The target is a MerR family transcription regulator from Lactiplantibacillus plantarum.

Target sequence: MFTITATAQKYGVSNNALRYYESVGLIGPIKRDQNGIRQFSASDQEMVNRIVHLRQLGASIKEIQQYSFRPEEVTLERTVALKKFLLRLNGDLEAQEAQIKIEKQYLKAKIEHLDGDILSMKSHKTTQMG

Starting minibinder sequence: MPEFIREELARIKTDEELEAFVEWVYDNYFDKREEEIKRDGVNVEEKLAELFREEEEFMRLSAEAAERHIRAWLAASQ

Predicted structure:
């Protein structure tokens, strides 16, 4: 059982992110001890881990709400839908990677051209002085 | 729970607005109320229980707002 602060530190999010996830039903409800302090179970932490990873992969909160489910809620239909969603996320990431590769190729060519210009300018200056 | 919170939850239309408002409510209402109750030291356990019941209602309303946004999003995606 982890406090909200310990859970937030473990998964690299803010306390308020965890409160928001609970408020919108992505996790929890999180049990509170007799002092009212949230106590994140192992199952709660697994759900937090999933949400954090899906967010890092570019999933919106709405998509996580639609496709994410607890282990006890597993069905074939939900598992197939989650797989299709993850494949779509991967396709989106592959498209972004391809675009970044194109942009990097443009920059590489531009930098190489400028290197040539600089070398030419230095050669002309050296010849004029010498 | 203050009425403006219910009104704002009904008015909010995006996930970004909802997240910002949930954060604001915790920072400016729930966390401050908890600190005040603990600082005052009078009937702390009873007052915290009341505050946590308010928080449960807030979470229920926030989840309803999020669900409305999801249903609208799904309808637009069809």
């Amino acid at each position: 059982m982890f406090t909200i602060t310990a859970t937030a530190q473990k998964y690299g999010v803010s306390n308020n992110a965890l409160r928001y996830y609970e408020s919108v039903g992505l996790i929890g409800p999180i049990k509170r001890d007799q002092n009212g302090i949230r106590q994140f179970s192992a199952s709660d932490q697994e759900m937090v881990n999933r949400i954090v990873h899906l967010r890092q992969l570019g999933a919106s909160i709405k998509e996580i709400q639609q496709y994410s489910f607890r282990p006890e809620e597993v069905t074939l239909e939900r598992t197939v839908a989650l797989k299709k969603f993850l494949l779509r996320l991967n396709g989106d990431l592959e498209a972004q990677e391809a675009q970044i590769k194109i942009e990097k190729q443009y920059l590489k060519a531009k930098i190489e051209h400028l290197d040539g210009d600089i070398l030419s300018m230095k050669s002309h200056k050296t010849t004029q002085m010498g | 729970m203050p009425e403006f919170i219910r009104e704002e939850l009904a008015r909010i239309k995006t996930d970004e607005e909802l997240e910002a408002f949930v954060e604001w409510v915790y920072d400016n209402y729930f966390d401050k109320r908890e600190e005040e109750i603990k600082r005052d030291g009078v009937n702390v356990e009873e007052k915290l229980a009341e505050l946590f019941r308010e928080e449960e209602e807030f979470m229920r309303l926030s989840a309803e707002a999020a669900e409305r946004h999801i249903r609208a999003w799904l309808a637009a995606s069809q």

All structures and binding effects described here are computed, and none is measured.

## Mutant 1: L18R

With L18R, predicted binding drops sharply. In the starting design, L18 of the binder's second helix rests against target Y20, whereas the mutant cannot be placed reliably on the target. A long, charged side chain probably suits this aromatic contact poorly. The starting design remains the incumbent.

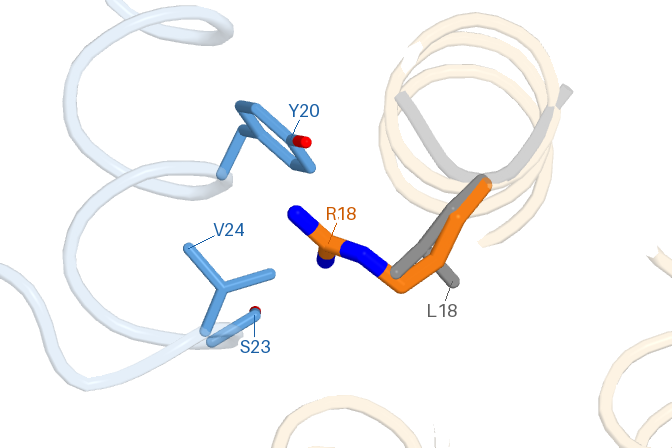
L18R laid onto the earlier design's pose, with the old side chain in gray, the new one in orange, and target Y20, S23 and V24 in blue. Here and below, any dashes link polar atoms that lie close in one sampled model; only those that persist from model to model count as bonds in the text.

## Mutant 2: F52R

Introduced into this binder, F52R is a predicted improvement for binding and is carried forward. F52, in the third helix, lies against target loop residues R32 and G36, and arginine retains only the contact with R32. The mutation also brings like charges together, so the contacts do not explain the gain.

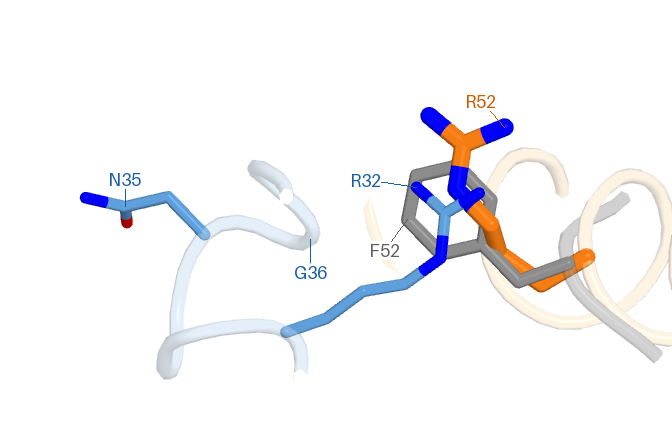
F52R beside target R32, N35 and G36.

## Mutant 3: Y26H

Against the target, the Y26H mutant is predicted to perform far worse than the incumbent. Y26, in the binder's second helix, leans on target R19 and hydrogen bonds to target R38. With histidine, no dependable binding arrangement emerges, perhaps because the smaller ring cannot supply tyrosine's surface and reach.

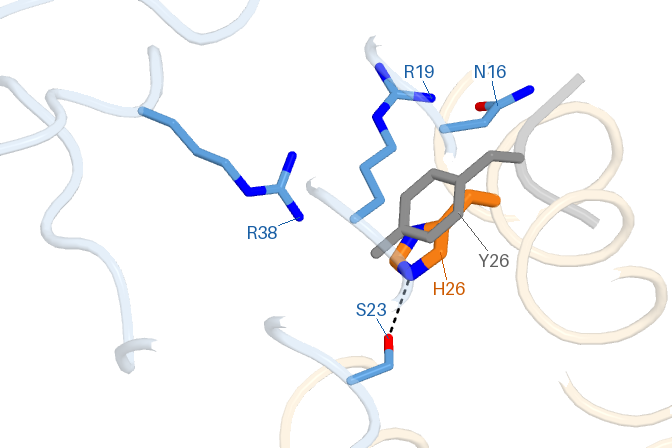
Y26H with target N16, R19, S23 and R38.

## Mutant 4: V22I

Modelled binding goes down with V22I. The second-helix valine touches target Y20, and isoleucine reaches target S23 as well, but binder L18 loses its own contact with Y20. The extra methyl group may disturb the fit of neighbouring side chains around that ring.

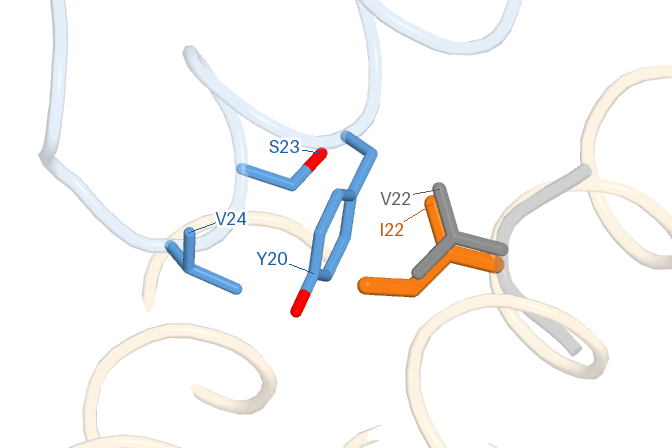
V22I near target Y20, S23 and V24.

## Mutant 5: A66L

In this binder, A66L improves computed binding, and the mutant becomes the incumbent. From the third helix, alanine reaches only target V24, while leucine extends to target K62 and Q65, plausibly filling space along their aliphatic portions.

Elsewhere, binder D15 gains hydrogen bonds to target Y20 and I61, and binder I70 meets target K62. The hydrogen bond from binder Y26 to target R38 is lost, as is the backbone bond between binder A63 and target S23. The benefit may therefore involve a wider adjustment of the interface.

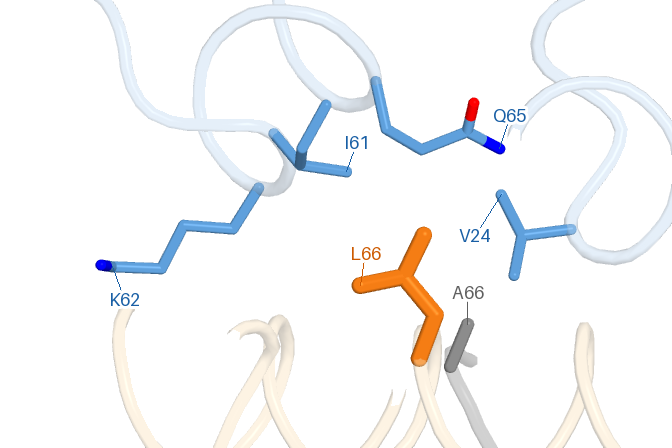
A66L among target V24, I61, K62 and Q65.

## Mutant 6: R52Q

The R52Q mutant is expected to perform on par with the incumbent and is not retained. Glutamine only grazes target R32, and a salt bridge appears between binder E19 and target R55. Relief of charge repulsion may offset the packing that arginine provides.

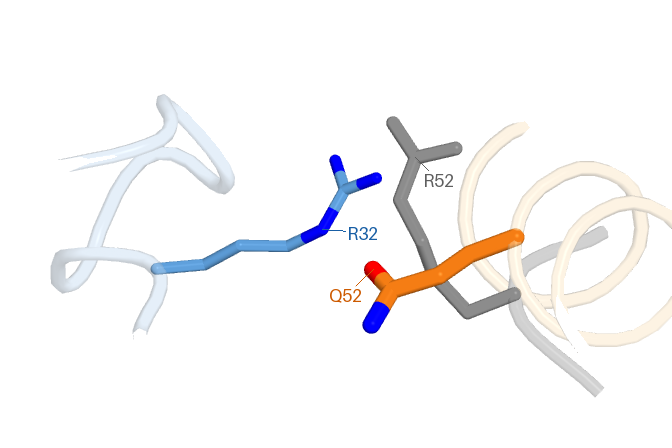
R52Q next to target R32.

## Mutant 7: D31G

With D31G, predicted binding falls steeply. D31, in the binder's second helix, forms a salt bridge with target R19, while glycine has no lasting contact. The lost charge pair is the likely cause, and glycine may also loosen the helix. A bridge gained between binder E19 and target R55 does not compensate.

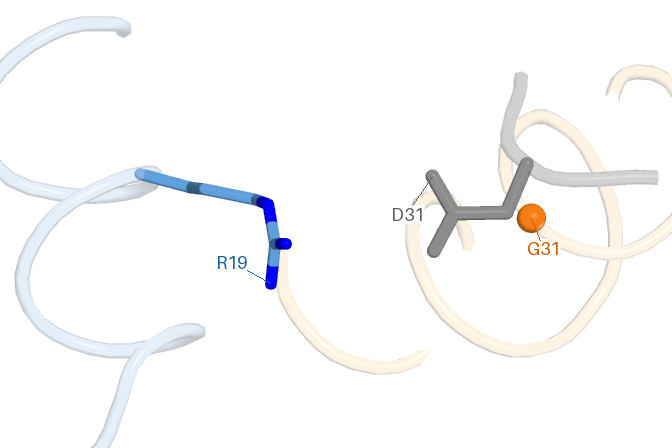
D31G with target R19.

## Mutant 8: Y26N

Introduced into the incumbent, Y26N is a setback for modelled binding. Asparagine still touches target R19 but lacks the hydrogen bond that tyrosine now makes to target S23. The backbone of binder D15 also loses its bond to target Y20. As with histidine, a shorter side chain seems an inadequate substitute.

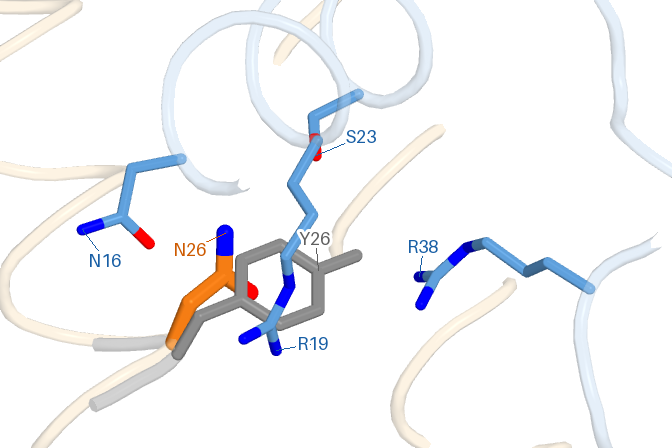
Y26N beside target N16, R19, S23 and R38.

## Mutant 9: R33L

Against the target, R33L is computed to perform worse than the incumbent. Neither arginine nor leucine at this second-helix position keeps steady contact with the target, so the interface offers no explanation. An effect on the binder's own fold is possible.

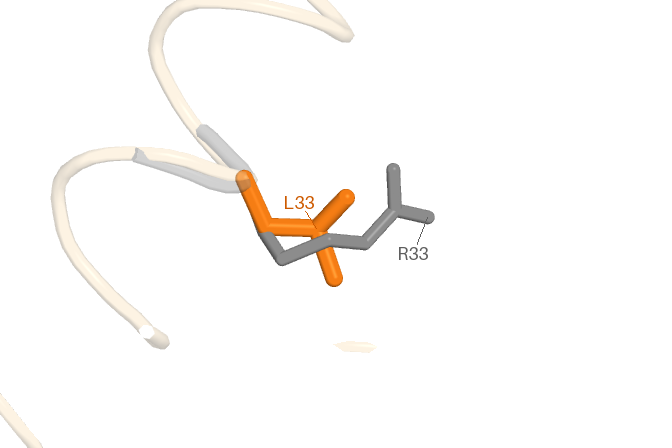
R33L, with no target residue close enough to be drawn.

## Mutant 10: D15V

Predicted binding goes down markedly with D15V. In the second helix, D15 hydrogen bonds to the backbone of target I61 and K62 and, through its own backbone, to target Y20. Valine sits against I61 and K62 without any of these bonds. Binder L18 also leaves target Y20, although binder Y26 regains its bond to target R38. Nonpolar contact apparently cannot replace the aspartate's polar anchoring.

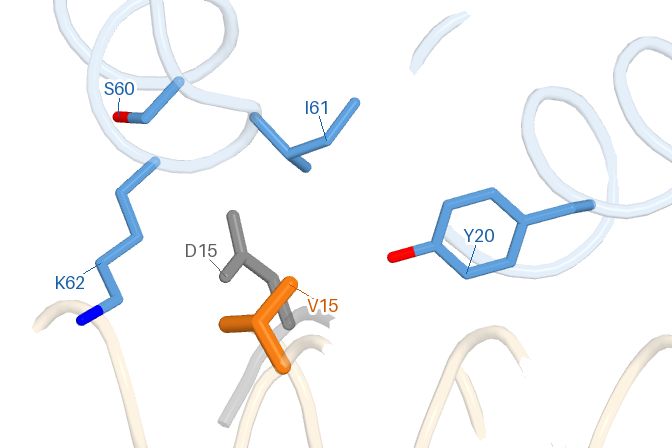
D15V near target Y20, S60, I61 and K62.

## Mutant 11: Y26E

Y26E is a large setback for computed binding. Tyrosine contacts target R19 and hydrogen bonds to target S23, whereas the mutant's placement on the target is uncertain. Although glutamate could in principle pair with arginine, this position appears to depend on a large aromatic side chain more than on complementary charge.

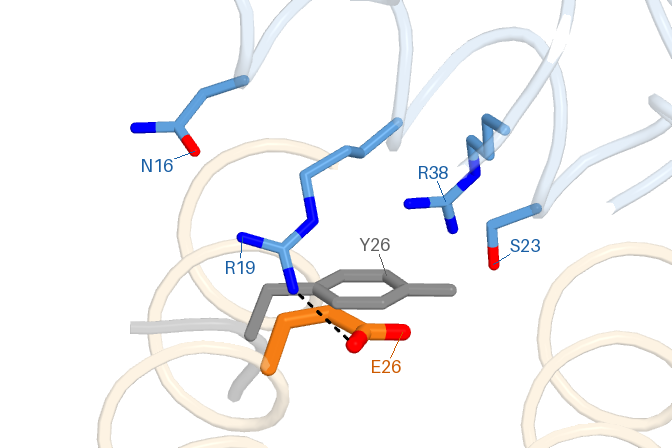
Y26E among target N16, R19, S23 and R38.

## Mutant 12: A63S

The A63S mutant is predicted to bind about as well as the incumbent, which stays in place. Serine preserves this third-helix position's contact with target V24 and adds hydrogen bonds to the backbone of target S23 and V24. These may only repay the cost of removing water from the hydroxyl.

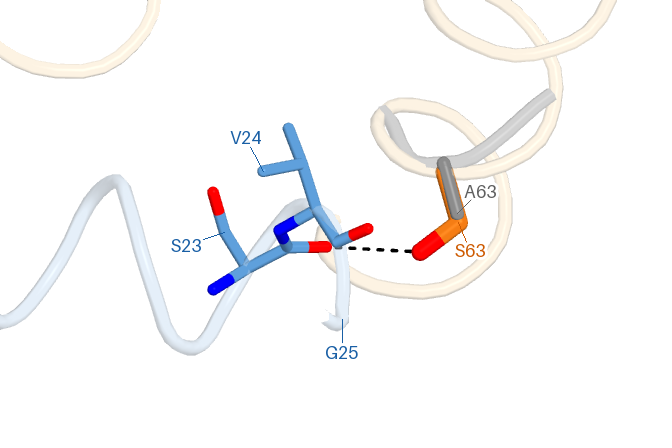
A63S with target S23, V24 and G25.

## Mutant 13: R52D

With R52D, modelled binding declines. Arginine lies along target R32, but aspartate scarcely reaches it despite the opposite charge, and the return of the bridge from binder E19 to target R55 brings no rescue. Since phenylalanine also trails arginine while glutamine matches it, a long, flexible polar side chain may matter more here than charge.

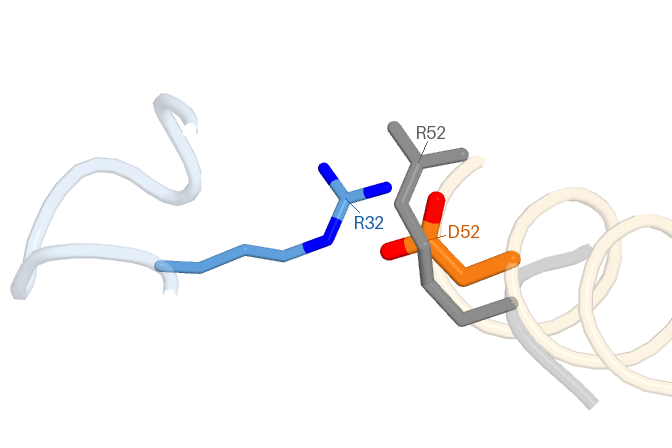
R52D beside target R32.

## Mutant 14: M59L

Introduced into this binder, M59L is a severe setback for predicted binding. M59, in the third helix, fits against target E22 and S23, and the leucine mutant yields no trustworthy model of the complex. The residues are similarly hydrophobic, which suggests that the site requires methionine's flexible, unbranched shape.

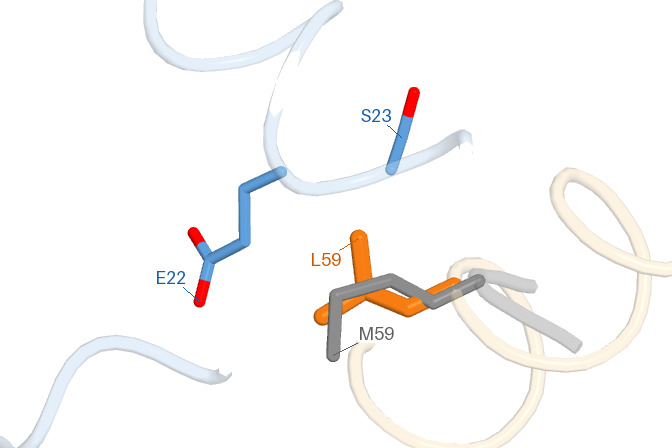
M59L next to target E22 and S23.

## Mutant 15: E23Y

Against the target, E23Y is predicted to outperform the incumbent and is carried forward. Glutamate at this second-helix position touches only target N16, while tyrosine also covers target A17 and Y20. The ring's broader packing probably accounts for the gain. Binder E19 also pairs with target R55, though that bridge appears in mutants that bring no improvement as well.

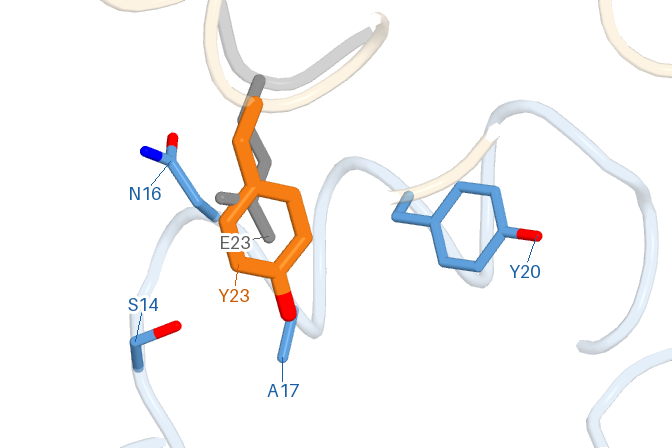
E23Y among target S14, N16, A17 and Y20.

## Mutant 16: E67Q

Computed binding stays about the same with E67Q, and the incumbent is kept. E67, in the binder's third helix, has no persistent target contact, and glutamine merely brushes target Q65. The position seems too peripheral for this loss of charge to matter.

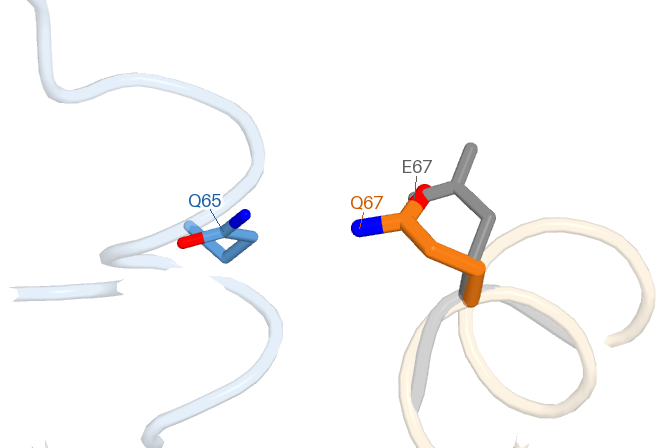
E67Q near target Q65.

## The resulting design and the target's preferences

The best design overall combines F52R, A66L and E23Y. It is predicted to bind far better than the starting design, and its interface is modelled with confidence.

Final sequence: MPEFIREELARIKTDEELEAFVYWVYDNYFDKREEEIKRDGVNVEEKLAELRREEEEFMRLSAEALERHIRAWLAASQ

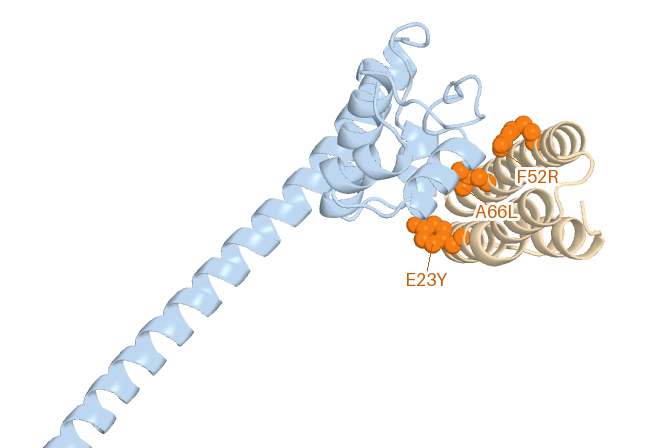
The whole final complex, with the target in pale blue, the binder in pale orange, and the side chains changed by E23Y, F52R and A66L as orange spheres.

The predictions favor a binder whose second and third helices cover the target helix spanning N16 to V24 and the stretch from I61 to Y67. Around target Y20, they favor leucine at binder position 18, compact valine at 22 and tyrosine at 23. Target R19 is best served by binder Y26 and the acidic D31, while binder D15 anchors the backbone of target I61 and K62. On the third helix, the preferred residues are methionine at 59, leucine over alanine at 66, and a long polar side chain at 52. Binder E55 pairs with target R32 and R38, and binder I70, W73 and L74 cover the region around target Q65 and Q66, although no mutant tests these positions.

The predictions argue against arginine at binder position 18, extra bulk at 22, smaller residues at 26, branching at 59, aspartate at 52, leucine at 33, and removal of the aspartates at 15 and 31. An added hydrogen bond or a nominally complementary charge is not enough by itself. What they favor is broader packing at positions 23 and 66, with the existing aspartate anchors and close-fitting hydrophobic side chains preserved.